Biochemist: A tryptophan, the only one in the chain, sits in a helix at this site. The target is the InsJ-like helix-turn-helix domain protein of insertion element IS150, from Flavobacteriales.

Target sequence: MEHKRPDYKRIYNDIIAEKYPHKSADCQGILEKKELSVLDIIKLNTLIFDNKDKETKVFNNRHRSYNKSGILEILDYQKKNKLNNTEVASHFNLSRSTITKWKKLFLQTRV

Starting minibinder: SLSDDELYELARASTELLARLGLPDYRPTSIVRIPADPEDAGLPDYEQEPVPAVFFRRRDGSEVIIEQDRRGEFIIIFLNQ

Predicted structure:
């Protein structure tokens, strides 16, 4: 699996410009550096997403959360009920590709 | 096919999602294309496209993975729980 490095300057400049323009001055000194360290990135997150500004935003992105044990329970359910990936995905309202990915992450698949 | 701009957009949206959920100490560390499973070779072409995911990490080494399914819903995986 090939990993790409995030373009941090593009990511944070675009977040600021689109939704947090009032934070631009606070972040400018960090974003102007030639290279951003891990600590710089942590500082940017803190500066941009600090709730002290009392900005209220409606958050409506649909999401679901899982941990490792919950994923393993779903994969065990698939095995016990002899379901294929499409069937278990449909049962739990997930995509088939999510099931495939979880198997690659948490179980070894047969070759 | 999954373009670099689509990967970028997922990374950007996922960064904001975690922060808005009260987890701003997670930062994106890598963006990946997860290849289709060879067992899916008989399925339609759209089921054989790579699936994007973004890995996040915080200072204590905890890791989170975020993907977006074909319906636009975010799936958040807490790896250290």
């Amino acid at each position: 699996m090939e990993h790409k490095r995030p373009d941090y300057k593009r990511i944070y400049n675009d977040i600021i410009a689109e939704k947090y323009p009032h934070k631009s001055a606070d972040c400018q000194g960090i974003l102007e550096k030639k290279e951003l360290s891990v600590l710089d990135i942590i500082k940017l997150n803190t500066l941009i997403f600090d709730n002290k500004d009392k900005e209220t935003k409606v958050f409506n992105n649909r999401h679901r959360s899982y941990n490792k044990s919950g994923i393993l329970e779903i994969l065990d359910y698939q095995k016990k009920n002899k379901l294929n990936n499409t069937e278990v995905a449909s049962h739990f309202n997930l995509s088939r590709s999510t099931i495939t990915k979880w198997k690659k992450l948490f179980l070894q698949t047969r070759v | 096919s999954l373009s670099d701009d689509e990967l970028y957009e997922l990374a950007r949206a996922s960064t904001e999602l975690l922060a808005r959920l009260g987890l701003p100490d997670y930062r994106p560390t890598s963006i990946v294309r997860i290849p289709a499973d060879p067992e899916d070779a008989g399925l339609p072409d759209y089921e054989q496209e790579p699936v994007p995911a973004v890995f996040f990490r915080r200072r204590d080494g905890s890791e989170v993975i975020i993907e977006q399914d074909r319906r636009g819903e975010f799936i958040i995986i807490f790896l250290n729980q």

Structural biologist: The structures and binding outcomes are all predictions, with no measured affinities behind them. Every mutation is in the binder, and each round is compared with the current lead.

Biochemist: Judge P28V+F78Y: does predicted binding drop?

Structural biologist: No, it climbs, and this becomes the current lead. Val28, on the binder's first strand, keeps proline's backbone hydrogen bond to target Tyr8 and its contact with Pro6, while shifting its other packing from Tyr8 to Ile11. Tyr78 pairs with the backbone of target Tyr66 just as phenylalanine does. Either mutation could be responsible.

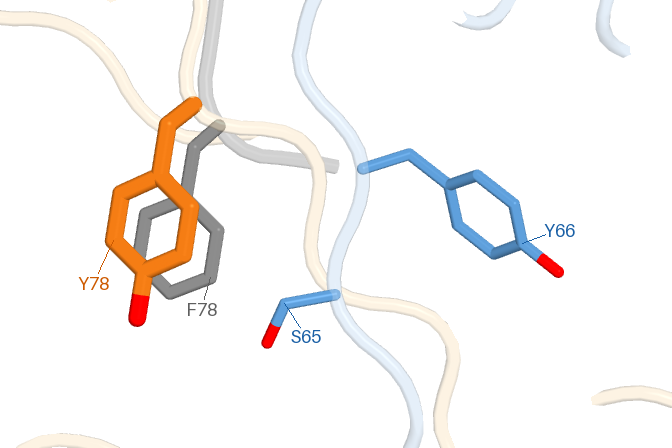
F78Y beside target Ser65 and Tyr66, with the old side chain gray, the new one orange and target residues blue. Each close-up shows one of several predicted models, with close polar atoms joined by dashes; the text counts only contacts that most of the models share.

Biochemist: With E16L+Y78F, would the modelled complex be more or less stable?

Structural biologist: Less stable. Glu16, on the binder's first helix, forms a salt bridge with target Lys19, hydrogen-bonds to Tyr20 and lies against Phe49 and Phe59. Leucine only rests against Lys19. Position 78 keeps its contacts, so the lost polar bonds are the likelier cause.

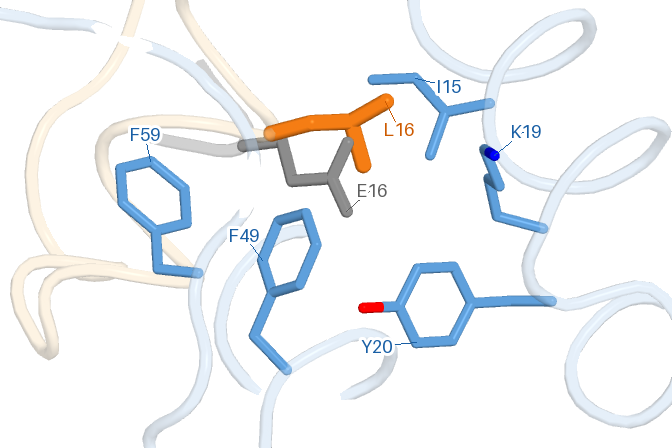
E16L with target Ile15, Lys19, Tyr20, Phe49 and Phe59.

Biochemist: Is E73L+F74N predicted to bind worse than the current lead?

Structural biologist: Yes, far worse, and the variant cannot be placed reliably on the target. In the lead, binder Glu73 forms salt bridges with target Arg62 and Arg64, while Phe74 pairs with their backbones and covers His63. Removing both the charge and the ring plausibly undermines this strand pairing.

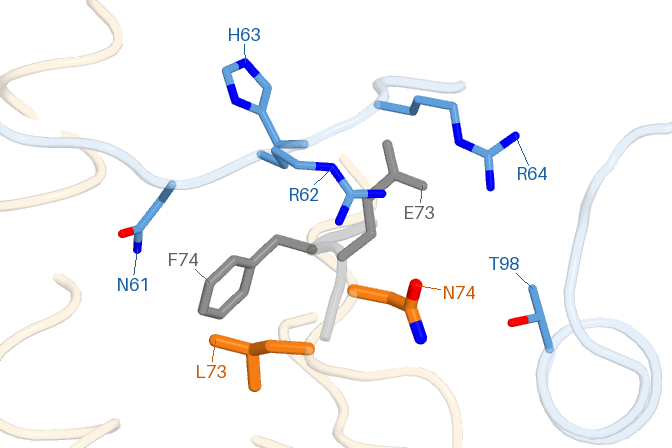
E73L+F74N laid onto the earlier design's pose, near target Arg62, His63 and Arg64.

Biochemist: Does R33Q+I76D lower predicted binding?

Structural biologist: Yes, sharply, with no trustworthy binding arrangement. In the lead, binder Arg33 makes a salt bridge with target Glu2, and Ile76 touches His63 while pairing with the backbones of Arg64 and Tyr66. Aspartate is a poor strand former and costly to bury, though the lost salt bridge may matter too.

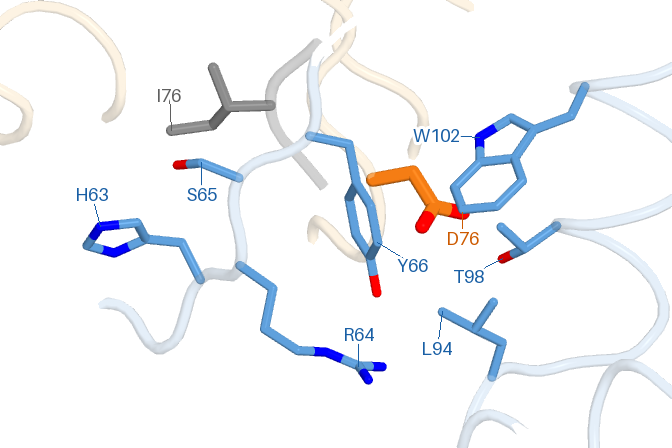
I76D laid onto the earlier design's pose, near target His63, Arg64, Ser65 and Tyr66.

Biochemist: Would E67Q+F74W make the predicted complex more or less stable?

Structural biologist: Less stable. Gln67, on the binder's third strand, keeps glutamate's hydrogen bond to target Trp102 but loses the salt bridge to Lys101. Trp74 reproduces phenylalanine's contacts. That points to the missing charge, without clearing the bulkier ring.

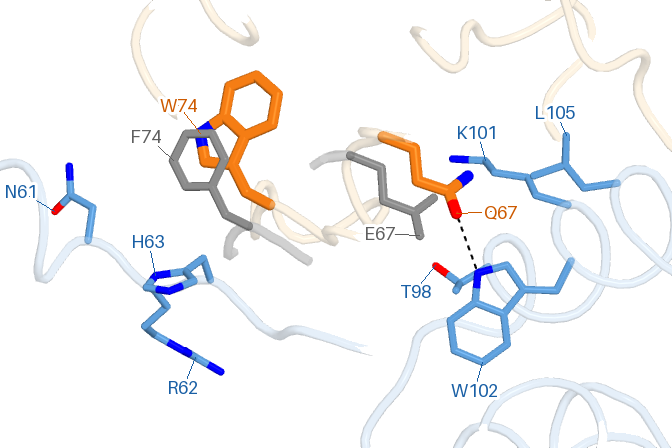
F74W+E67Q with target Arg62, His63, Lys101 and Trp102.

Biochemist: Is D25R+E47Y a weaker binder in the predictions?

Structural biologist: Yes, much weaker. Binder position 25 only grazes target Ile42 with either residue. Glu47, in a binder loop, holds target Arg96 through a salt bridge and a backbone hydrogen bond; tyrosine keeps neither and merely leans against it. Both mutations remove negative charge, which probably suits this basic target poorly.

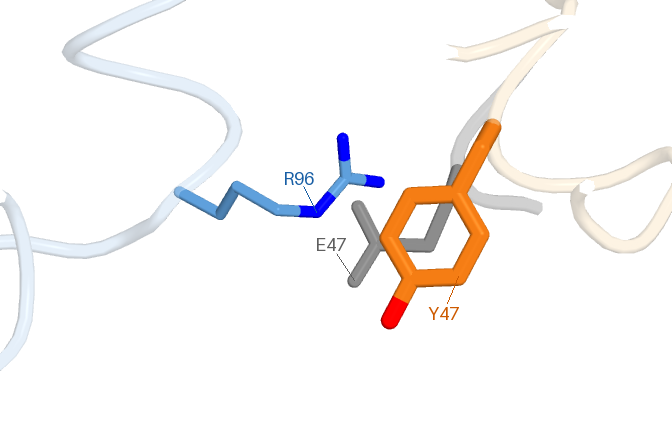
E47Y beside target Arg96.

Biochemist: Judge E16D+E73R: does computed binding fall?

Structural biologist: Yes, steeply. Asp16 retains the bonds to target Lys19 and Tyr20, but the shorter side chain loses its packing against the aromatic rings. Arg73 gains a hydrogen bond to the backbone of target Asn93, yet puts positive charge beside Arg62 and Arg64. Repulsion replacing attraction is the likely larger cost.

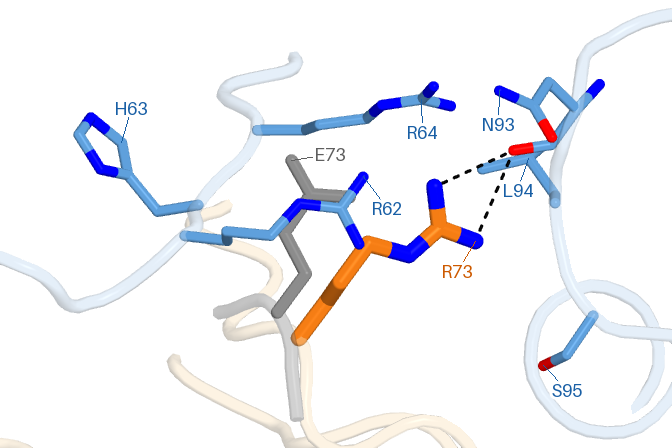
E73R with target Arg62, His63, Arg64 and Asn93.

Biochemist: If L17Y+Y78F goes in, how stable is the modelled complex?

Structural biologist: Far less stable. Leu17, on the binder's helix, touches target Phe59 and Asn61; tyrosine touches Phe59 and His63 instead. Phe78 keeps the strand pairing. The ring at 17 may crowd its neighbors, since binder Glu16 loses its packing against target Tyr20, but the contacts don't fully explain so large a drop.

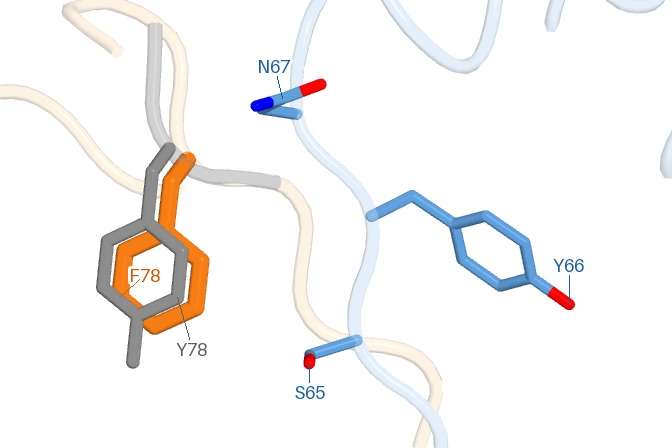
Y78F with target Ser65, Tyr66 and Asn67.

Biochemist: Is E16S+L17M expected to bind worse than the current lead?

Structural biologist: Yes, worse. Serine is short and neutral, and gives up Glu16's bonds to target Lys19 and Tyr20. Methionine loses Leu17's hold on target Phe59 and Asn61 and only brushes His63. This stretch of the binder's helix seems to lose its grip.

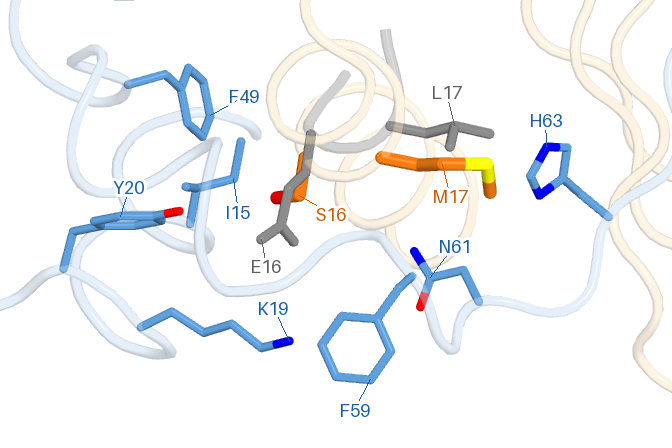
E16S+L17M with target Lys19, Tyr20, Phe49, Phe59 and His63.

Biochemist: Does predicted binding drop with L17F+I34D?

Structural biologist: Yes, a long way. Phe17 meets target Phe59 and His63, as tyrosine does there. Ile34, on the binder's first strand, nestles among target Met1, Lys101, Lys104 and Leu105, whereas aspartate touches only Lys101. Despite the lysines, that spot seems to suit a hydrophobic side chain, although the ring at 17 may share the blame.

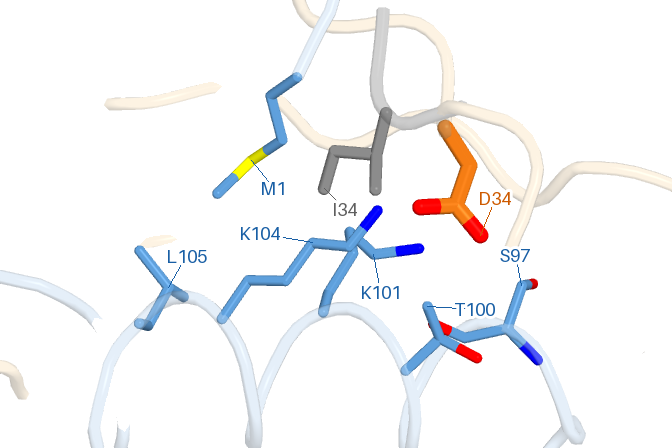
I34D with target Met1, Lys101, Lys104 and Leu105.

Biochemist: Would P24N+R71V leave the computed complex more or less stable?

Structural biologist: About equally stable, so the current lead stays. Both are in binder loops. Asn24 preserves the backbone hydrogen bond to target Asn45 and adds some packing there. Val71 loses arginine's hydrogen bonds to target Asn93, but also removes a positive charge near Arg64. These effects may cancel.

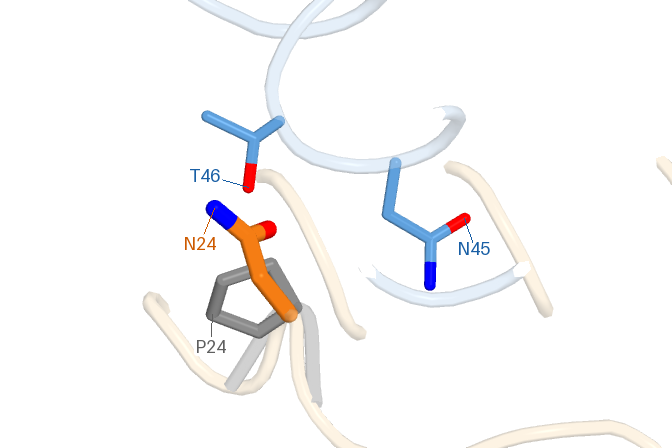
P24N with target Asn45 and Thr46.

Biochemist: Is D40N+I77Q predicted to be the poorer binder?

Structural biologist: No, it's better, and becomes the current lead. Asn40, in a binder loop, trades a salt bridge with target Arg96 for a hydrogen bond and packing, and loses its bond to Thr100. On the pairing strand, Ile77's contacts with target Ile71 and Phe106 give way to Gln77's hydrogen bonds with Lys101 and Trp102. An amide reaching those polar groups plausibly helps, but neither mutation appears alone.

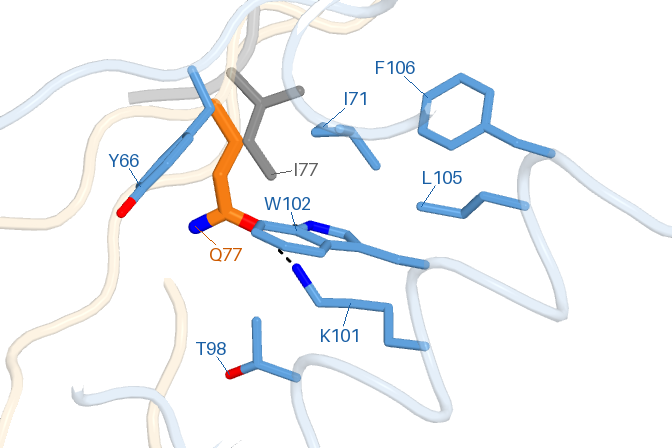
I77Q with target Ile71, Lys101, Trp102 and Phe106.

Biochemist: Judge R27V+P35H: does modelled binding decline?

Structural biologist: No, it rises, and both mutations carry forward. Arg27, on the binder's first strand, touches only target Val38, while valine settles against Tyr8, Ile41 and Ile42. His35 gives up proline's contacts with target Met1 and Ser97 and makes no lasting ones. A branched side chain fitting that hydrophobic patch is the likelier source of the gain.

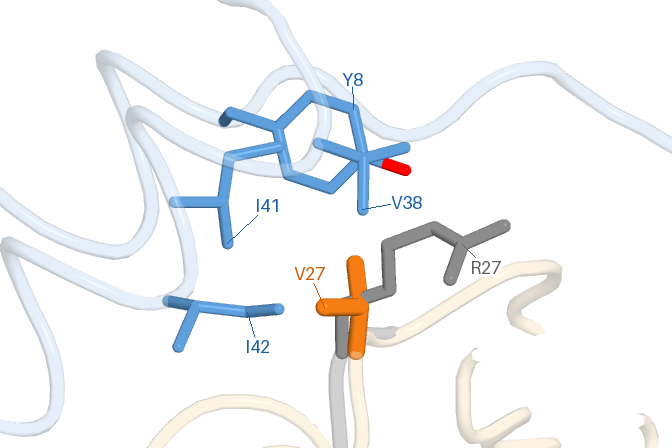
R27V with target Tyr8, Val38, Ile41 and Ile42.

Biochemist: With V27R+L79V, is the predicted complex more or less stable?

Structural biologist: Much less stable. Arg27 leaves the patch and again touches just target Val38. Near the binder's end, Leu79 lies against target Leu105 and Phe106, and the shorter valine meets Ile71 instead. This supports valine at 27, though both positions give up hydrophobic contacts.

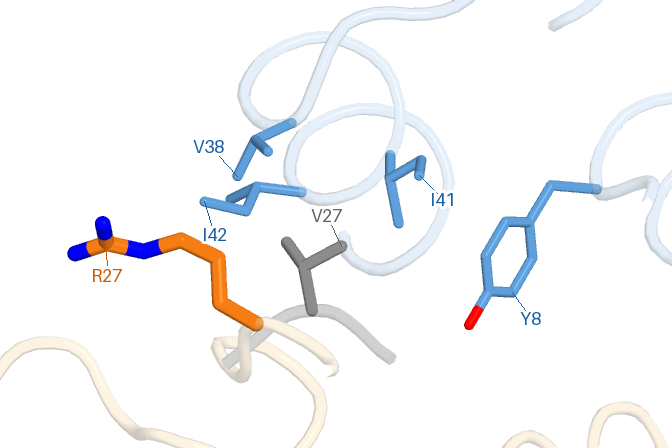
V27R with target Tyr8, Val38, Ile41 and Ile42.

Biochemist: Is E16R+L17Y computed to bind worse than the current lead?

Structural biologist: Yes, far worse. Arg16 sets a positive charge beside target Lys19 and loses the hydrogen bond to Tyr20. Tyr17 keeps target Phe59 but loses His63, which leucine touches in this lead. Charge reversal and an oversized ring could both contribute.

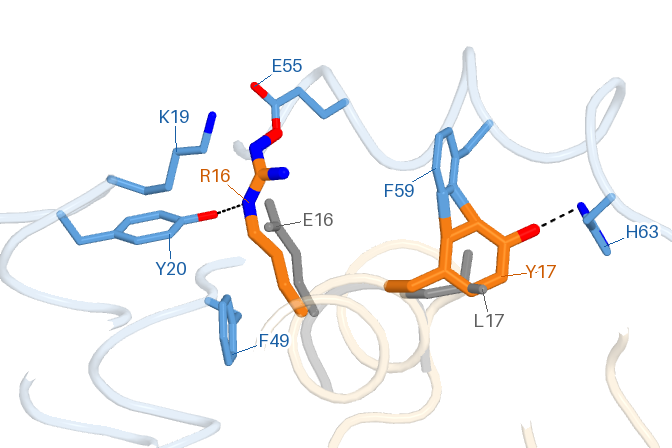
E16R+L17Y with target Lys19, Tyr20, Phe49, Phe59 and His63.

Biochemist: Does E73Y+Q81N reduce predicted binding?

Structural biologist: Yes, greatly. Tyr73 rests against target Arg62 but cannot replace glutamate's salt bridges to Arg62 and Arg64. At the binder's tip, Asn81 loses Gln81's backbone pairing with target Lys68. Every replacement of Glu73 accompanies a large loss, which suggests its charge matters, though a second mutation is always present.

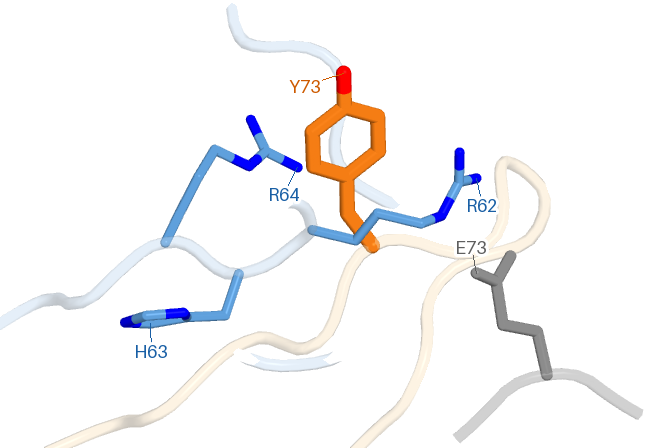
E73Y with target Arg62, His63 and Arg64, the old binder laid onto the new pose.

Biochemist: Would D37I+R71Y make the modelled complex more or less stable?

Structural biologist: About equally stable, so neither is kept. Both binder loop residues hardly reach the target in the lead. Ile37 adds backbone hydrogen bonds to target Arg96 and Thr100 and contacts Lys104, while Tyr71 lies against Asn93. Extra contacts at these edges bring no evident benefit.

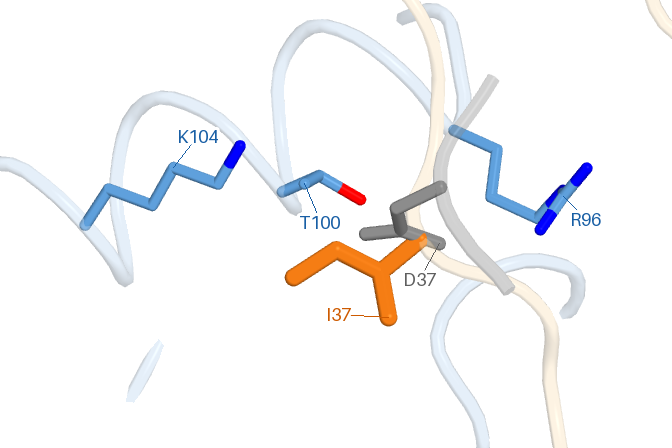
D37I with target Arg96, Thr100 and Lys104.

Biochemist: Which design comes out best overall?

Structural biologist: The one carrying R27V+P28V+P35H+D40N+I77Q+F78Y. Its interface is confidently modelled, and it is predicted to bind far better than the starting design.

Final binder: SLSDDELYELARASTELLARLGLPDYVVTSIVRIHADPENAGLPDYEQEPVPAVFFRRRDGSEVIIEQDRRGEFIIQYLNQ

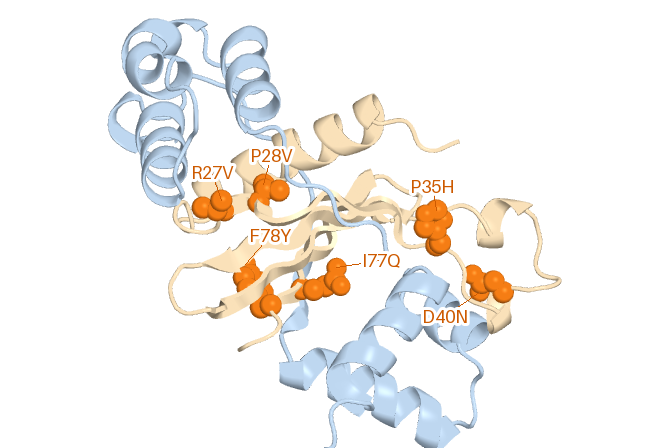
The whole final complex, with the target pale blue, the binder pale orange and side chains that differ from the start as orange spheres.

Biochemist: So what does this target want from a binder?

Structural biologist: With the caveat that the mutations come in pairs, the predictions favor a strand paired along target Arg62 to Tyr66, with binder Phe74 and Ile76 against His63 and tyrosine at 78. They favor glutamates facing the target's positive charges: binder 73 at Arg62 and Arg64, 16 at Lys19, 67 at Lys101 and probably 47 near Arg96. Glutamine at binder 77 suits target Lys101 and Trp102.

They also favor aliphatic side chains on the hydrophobic patches: binder Val27 against target Tyr8, Ile41 and Ile42, Leu17 against Phe59, Leu79 against Leu105 and Phe106, and isoleucine at 34. Binder loop positions 24, 37 and 71 appear tolerant. The predictions argue against neutralizing or reversing those glutamates, and against aromatic rings at 17, arginine at 27 and aspartate at 34 or 76.